Mutating a nanobody against a GNAT family acetyltransferase

A glutamate sits on an exposed strand of the target, a GNAT family acetyltransferase from Prevotellaceae, and in the starting model it meets all three binding loops (CDRs) of a nanobody. The structures and binding outcomes described here are all predictions, with no experimental affinity data behind them.

Target sequence, possibly one domain of the protein: MQIKQEEKPTSGRFVAFENGVEIGQMEYEWDDKERFAITHTLVGKAYEGRGVARALLDEAVAYARQNNKKIRAVCSYVVAQFARHRAYDDVNSSK

Starting nanobody: EVQLVESGGGLVQAGGSLRLSCVASGIGSSLYYMAWYRQPPGNERDWVATISRRGISYADSVKGRFTVSRDNAKNTLYLQMNSLEPEDTATYYCWDIYNAIWGQGTLVTVSS

Numbering is sequential along each chain, not by an antibody convention. The glutamate is the target's Glu22, and it hydrogen bonds with the binder's Tyr33 and Thr50. CDR2 lies over the target's strands near Lys8 and Glu27, while CDR3 reaches a helix at Lys45. Each variant mutates the binder and is compared with the template, the best design up to that point.

S57A, in CDR2, ranks lower than the starting design. The binder's Ser57 hydrogen bonds to the target's Glu6, and with alanine there the complex cannot be modelled reliably. A methyl group has nothing to donate to a carboxylate, which may account for the decline.

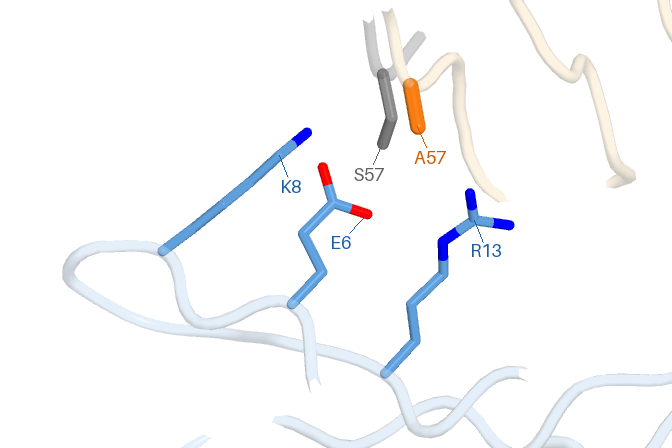
S57A near the target's Glu6, Lys8 and Arg13, with the old side chain in gray, the new one in orange and target residues in blue. The close-ups each come from a single predicted structure, whose polar contacts are dashed; some don't hold up in repeat predictions, and the text doesn't count them.

The predicted effect of A100P, in CDR3, is negative. Ala100 only grazes the target's Ala46, and the proline variant has no dependable placement. Proline restricts the backbone and removes its amide hydrogen, so it may disturb the shape of the loop.

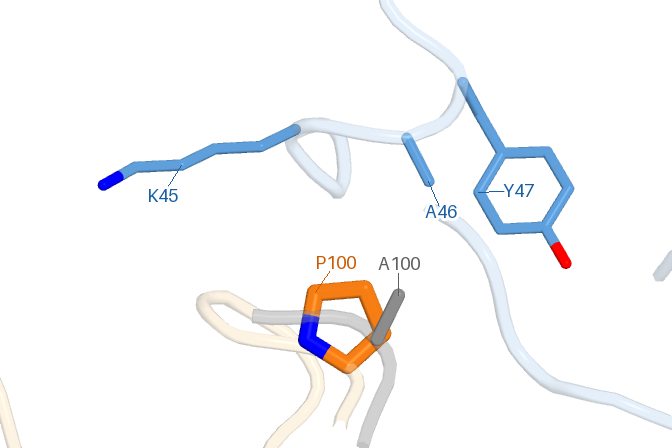
A100P beside the target's Lys45, Ala46 and Tyr47.

Y33S, in CDR1, is inferior by the score. Tyr33 rests against the target's Glu22, Gln25 and Leu42, and hydrogen bonds to Glu22 and the Gln25 backbone. The serine variant's docking is uncertain. Serine keeps a hydroxyl, but probably lacks the reach and surface to replace the ring.

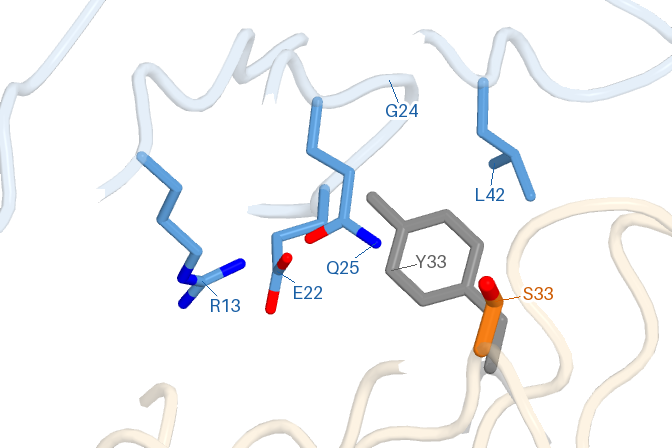
Y33S with the target's Glu22, Gln25 and Leu42.

R53S, in CDR2, is expected to hurt. Arg53 makes no persistent contact with the target, yet replacing it leaves the binding mode in doubt. The contacts do not explain this result.

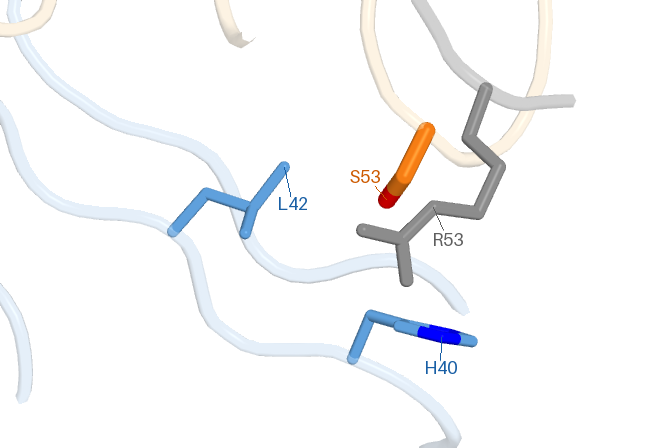
R53S near the target's His40 and Leu42.

The calculation disfavors I97S. In CDR3, Ile97 lies against the target's Glu22 and Ile23, whereas the serine variant finds no convincing fit. A small polar group would cover much less of this strand than a branched hydrocarbon does, a likely source of the loss.

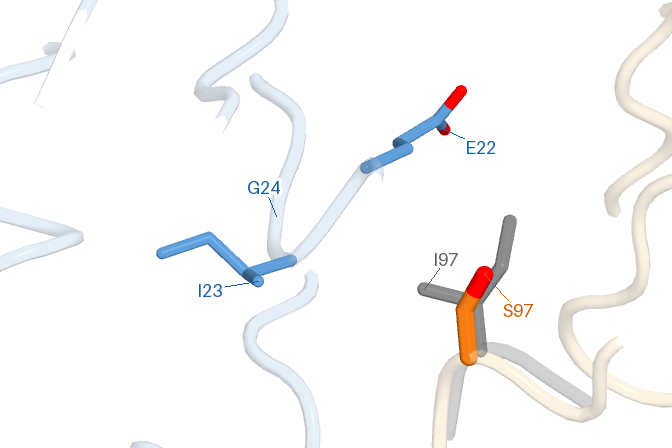
I97S facing the target's Glu22, Ile23 and Gly24.

T50I, in CDR2, also ranks lower. Thr50 sits against the target's Arg13 and Glu22 and hydrogen bonds to the latter. No reliable complex emerges with isoleucine. It keeps threonine's branching but is larger and has no hydroxyl, which seems a poor match for two charged neighbours.

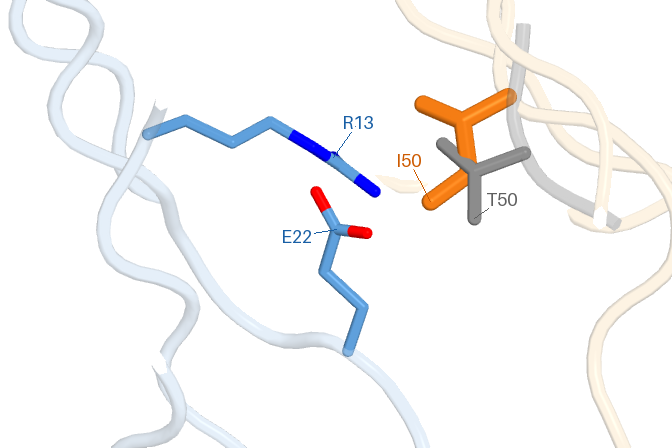
T50I with the target's Arg13 and Glu22.

For S57G, the predicted effect is negative. Glycine, like alanine, cannot make the serine's hydrogen bond to the target's Glu6, and the placement is again uncertain. Both results suggest that position 57 needs a side chain able to reach the target.

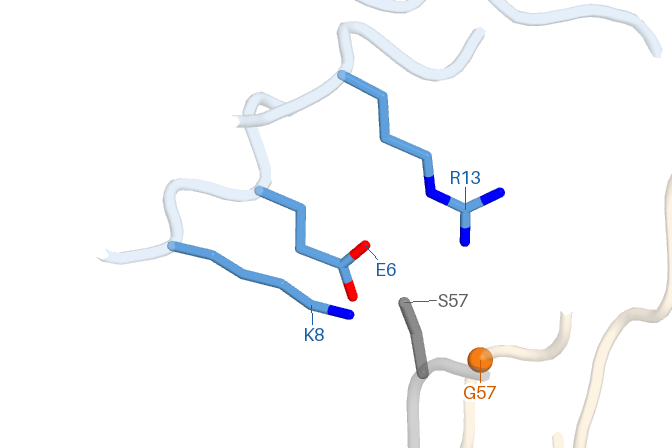
S57G near the target's Glu6, Lys8 and Arg13.

I56Y, in CDR2, ranks about level with the template and is not kept. Old and new residues both hydrogen bond to the target's Lys8 through their own backbone, so side-chain identity plausibly matters little. The binder's Tyr98 picks up a contact with the target's Gly44, to no evident benefit.

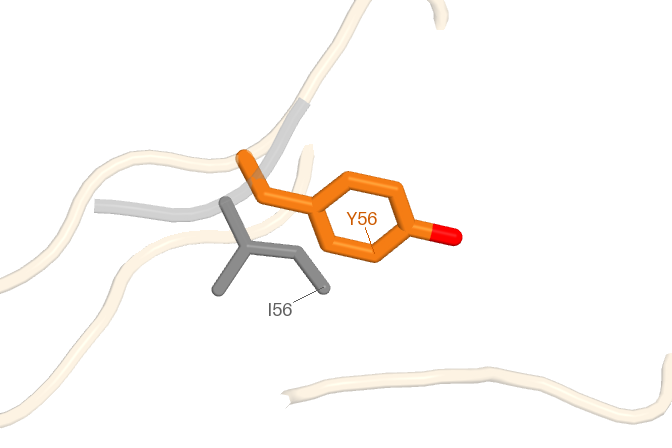
I56Y, with no target residue close enough to be drawn.

R54L leaves the score essentially unchanged. In CDR2, Arg54 touches the target's Glu27 and Glu29 and forms a salt bridge with Glu29. Leucine instead leans on the target's Gly12 and Glu27, and the binder's Ser52 loses its hydrogen bond to Glu27. The new packing may offset the lost polar contacts, or the salt bridge may be worth little, as is common for exposed ones. The template keeps arginine.

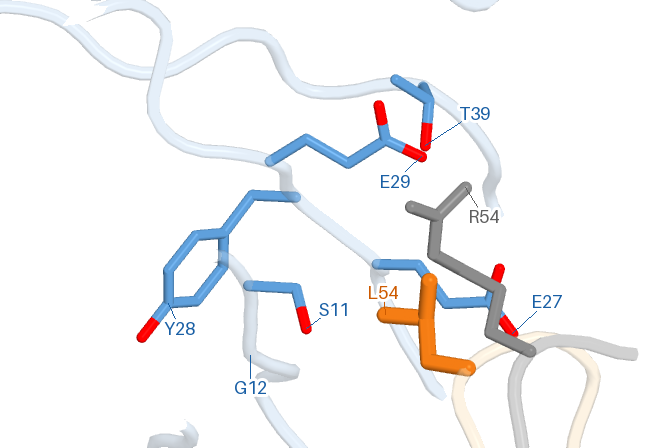
R54L with the target's Gly12, Glu27 and Glu29.

Y33E is disfavored by the calculation. The tyrosine's contacts with the target's Glu22, Gln25 and Leu42 give way to a complex that cannot be placed with any certainty. A negative charge beside Glu22 could be repulsive, but neutral serine also ranks lower, so the missing aromatic side chain is the simpler explanation for both.

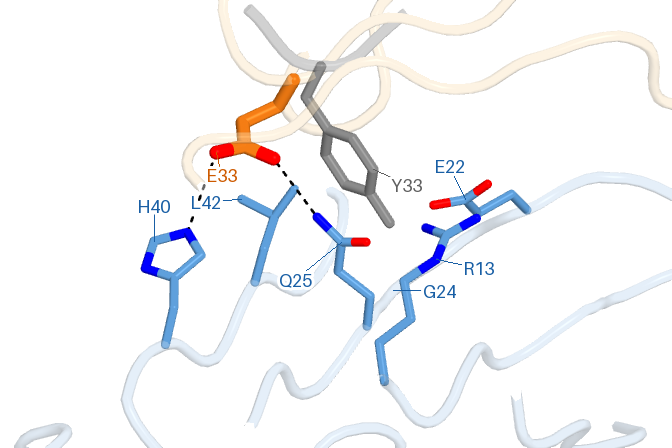
Y33E facing the target's Glu22, Gln25 and Leu42.

S57Y ranks far higher and becomes the template. Where serine hydrogen bonds to the target's Glu6, tyrosine lies against Lys8 and Arg13 and hydrogen bonds to Glu27. Lysine and arginine have long aliphatic stems on which a ring can rest, so tyrosine appears to supply both packing and a polar tip. Elsewhere, the binder's Trp47 gains contact with Glu6, while its Tyr37 and Arg54 stop packing against the target's Val21 and Glu27, respectively.

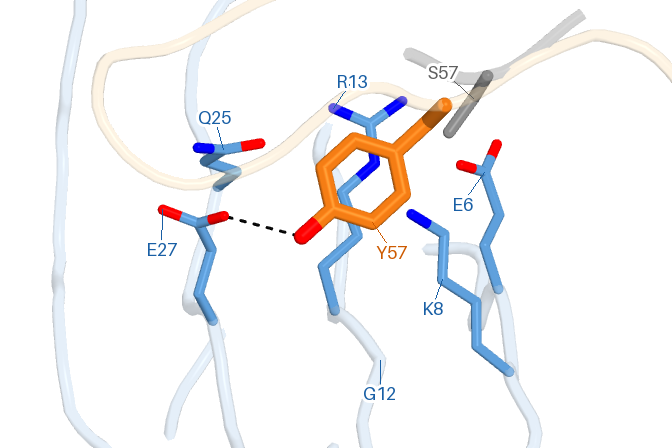
S57Y among the target's Glu6, Lys8, Arg13 and Glu27.

A100M is inferior by the score to this template. Methionine extends alanine's slight touch on the target's Ala46 into packing against Gly44, Ala46 and Tyr47. The binder's Tyr37 returns to the target's Val21, while its Arg54 loses a hydrogen bond to the target's His40. Added contact is not enough here, perhaps because a long, flexible side chain is costly to hold in place.

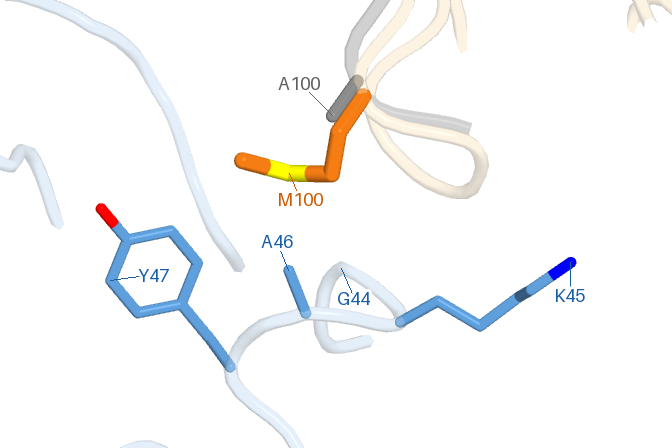
A100M with the target's Gly44, Ala46 and Tyr47.

The predicted effect of A100T is positive, and it joins S57Y in the template. Threonine reaches beyond alanine to the same target residues as methionine: Gly44, Ala46 and Tyr47. The contacts alone therefore do not separate the two, although a compact side chain may fill this space more easily, and without proline's backbone constraint. The binder's Arg54 regains its packing on the target's Glu27, while Trp47 leaves the target's Glu6 and Tyr57 loses its hydrogen bond to Glu27.

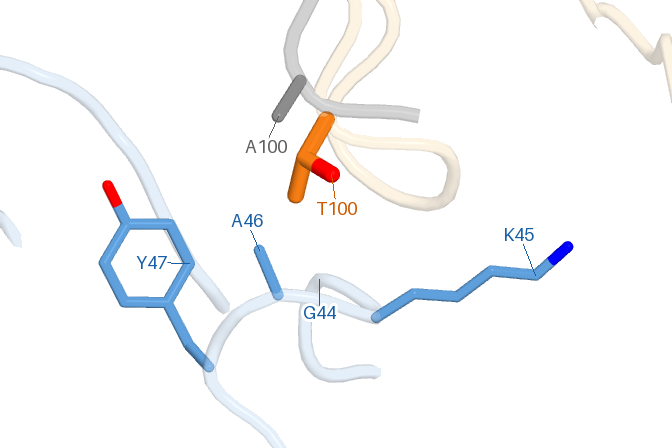
A100T with the target's Gly44, Ala46 and Tyr47.

N99T, in CDR3, is expected to hurt badly. Asn99 hydrogen bonds to the target's Lys45, and the threonine variant yields no trustworthy complex. Threonine is polar too, but it is shorter and branches next to the backbone, so it may miss the bond or distort the loop.

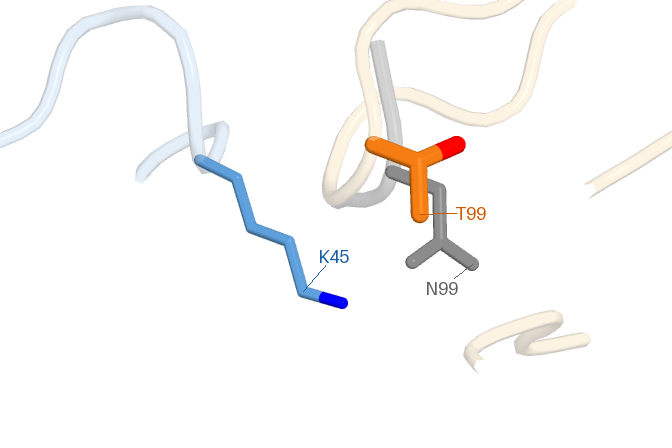
N99T near the target's Lys45, with the variant overlaid on the template's pose.

G55Y is superior by the score and is carried forward with S57Y+A100T. In CDR2, Gly55 just brushes the target's Glu27. Tyrosine spreads over Lys8, Ser11 and Glu29 and hydrogen bonds to Glu29, apparently making use of surface that glycine leaves uncovered. The binder's Tyr57 recovers its bond to Glu27, although Arg54 gives up packing on the target's Glu27 and His40.

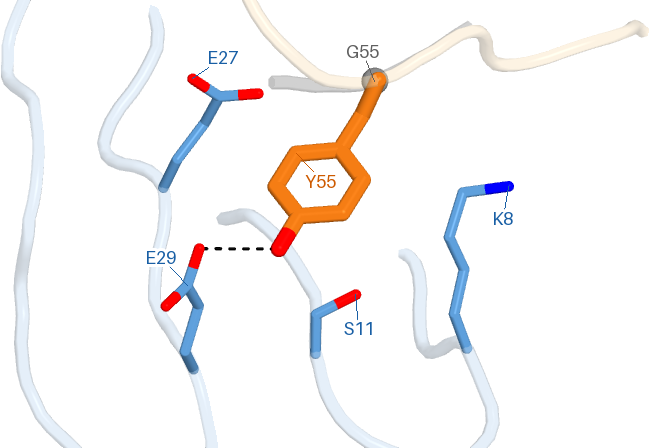
G55Y among the target's Lys8, Ser11, Glu27 and Glu29.

Y98F ranks far lower. In CDR3, Tyr98 rests on the target's Lys45, and their backbones share a hydrogen bond. Phenylalanine keeps no lasting contact, and the binder shifts position. Its Tyr37 loses the target's Val21 and the Gly20 backbone, and its Tyr55 comes off the target's Lys8. Only a hydroxyl has been removed, and the template's contacts do not reveal why that matters so much.

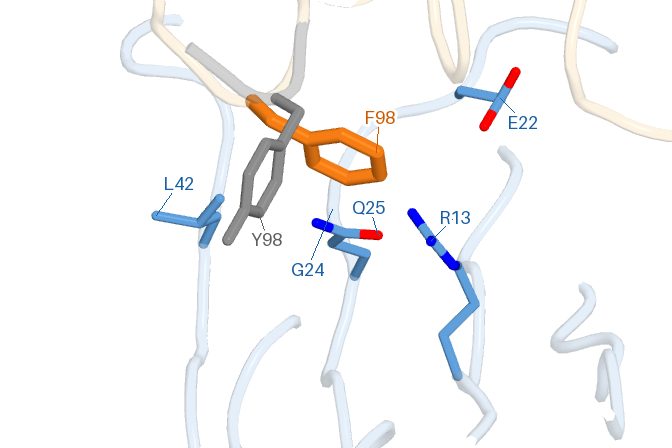
Y98F with the target's Arg13, Glu22, Gln25 and Leu42, the template being overlaid on the variant's pose.

The predicted effect of I56V is neutral, and isoleucine stays. Valine preserves the backbone hydrogen bond to the target's Lys8, just as tyrosine does. Three side chains of different sizes thus do about equally well, as one would expect of a contact made by the main chain.

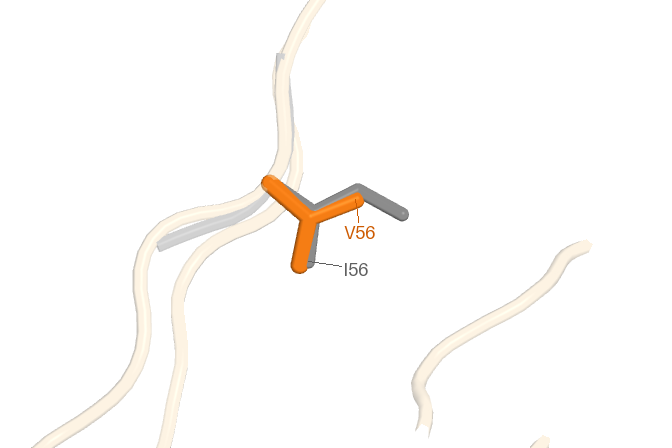
I56V, with no target residue near enough to show.

The calculation strongly disfavors S52G. In CDR2, Ser52 hydrogen bonds to the target's Glu27, whereas glycine only skims Gln25. The binder's Arg53 gains a contact with the target's His40. The lost bond may not be the whole story, since R54L also loses it, in an earlier template, at no apparent cost. Glycine might additionally loosen the loop.

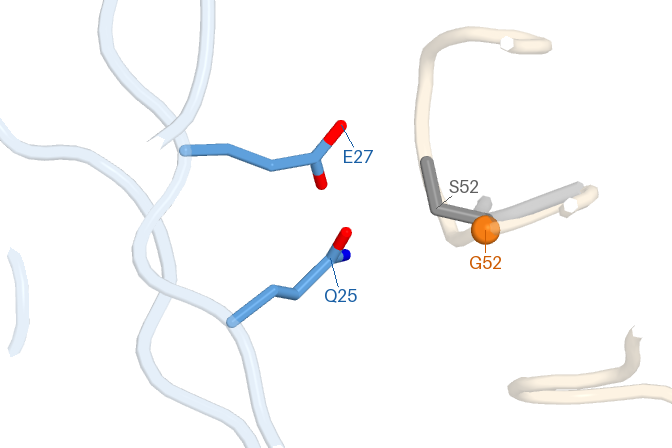
S52G near the target's Gln25 and Glu27.

Y57S, which restores the original serine, is inferior by the score. In this template Tyr57 lies against the target's Glu6, Lys8 and Arg13 and hydrogen bonds to Glu27, while serine offers only a bond to Glu6. The binder's Tyr55 also rearranges, trading the target's Ser11 and Glu29 for Gly12 and the Glu6 backbone, and its Ser52 gains a bond to the target's Gln25. Tyr57 therefore seems both to grip the target and to help position the other ring.

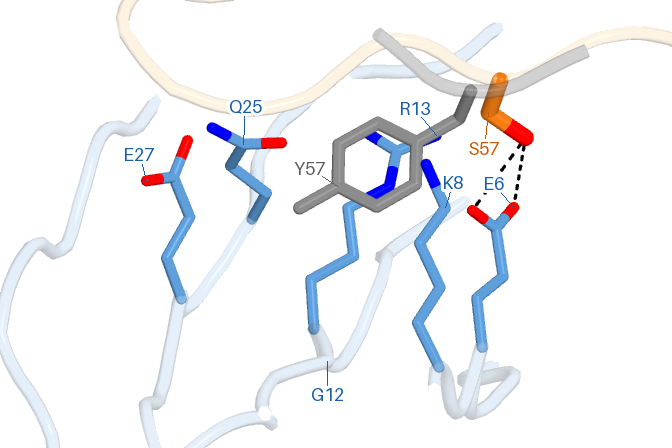
Y57S among the target's Glu6, Lys8, Arg13 and Glu27.

The best design overall is G55Y+S57Y+A100T. It ranks far higher than the starting nanobody, and its interface is predicted with confidence.

Final nanobody: EVQLVESGGGLVQAGGSLRLSCVASGIGSSLYYMAWYRQPPGNERDWVATISRRYIYYADSVKGRFTVSRDNAKNTLYLQMNSLEPEDTATYYCWDIYNTIWGQGTLVTVSS

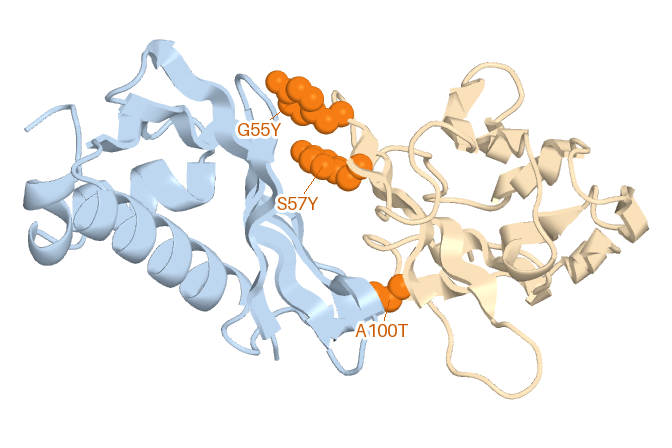
The whole final complex, with the target in pale blue, the binder in pale orange and the side chains that differ from the start as orange spheres.

Around the target's Glu22, the predictions favor a binder that keeps the ring of Tyr33, the small hydroxyl-bearing Thr50 and the hydrophobic Ile97. The binder's Tyr37, Trp95 and Trp102 cover the target's neighbouring Val21, though their importance is untested.

On the charged surface formed by the target's Lys8, Arg13, Glu27 and Glu29, they favor tyrosines at binder positions 55 and 57, which pair packing with hydrogen bonds to the glutamates. Ser52 is preferred over glycine and, for unclear reasons, Arg53 over serine. Position 54 tolerates leucine, and position 56, which works through its backbone, accepts tyrosine or valine.

At the target's Gly44 to Tyr47, the predictions favor the binder's Tyr98 and Asn99 against Lys45, followed by a compact threonine at 100. They weigh against proline or methionine at 100, serine or glutamate at 33, isoleucine at 50, serine at 97 and very small residues at 57. The largest predicted losses come from S52G, Y98F and N99T, so even modest changes at those positions call for caution.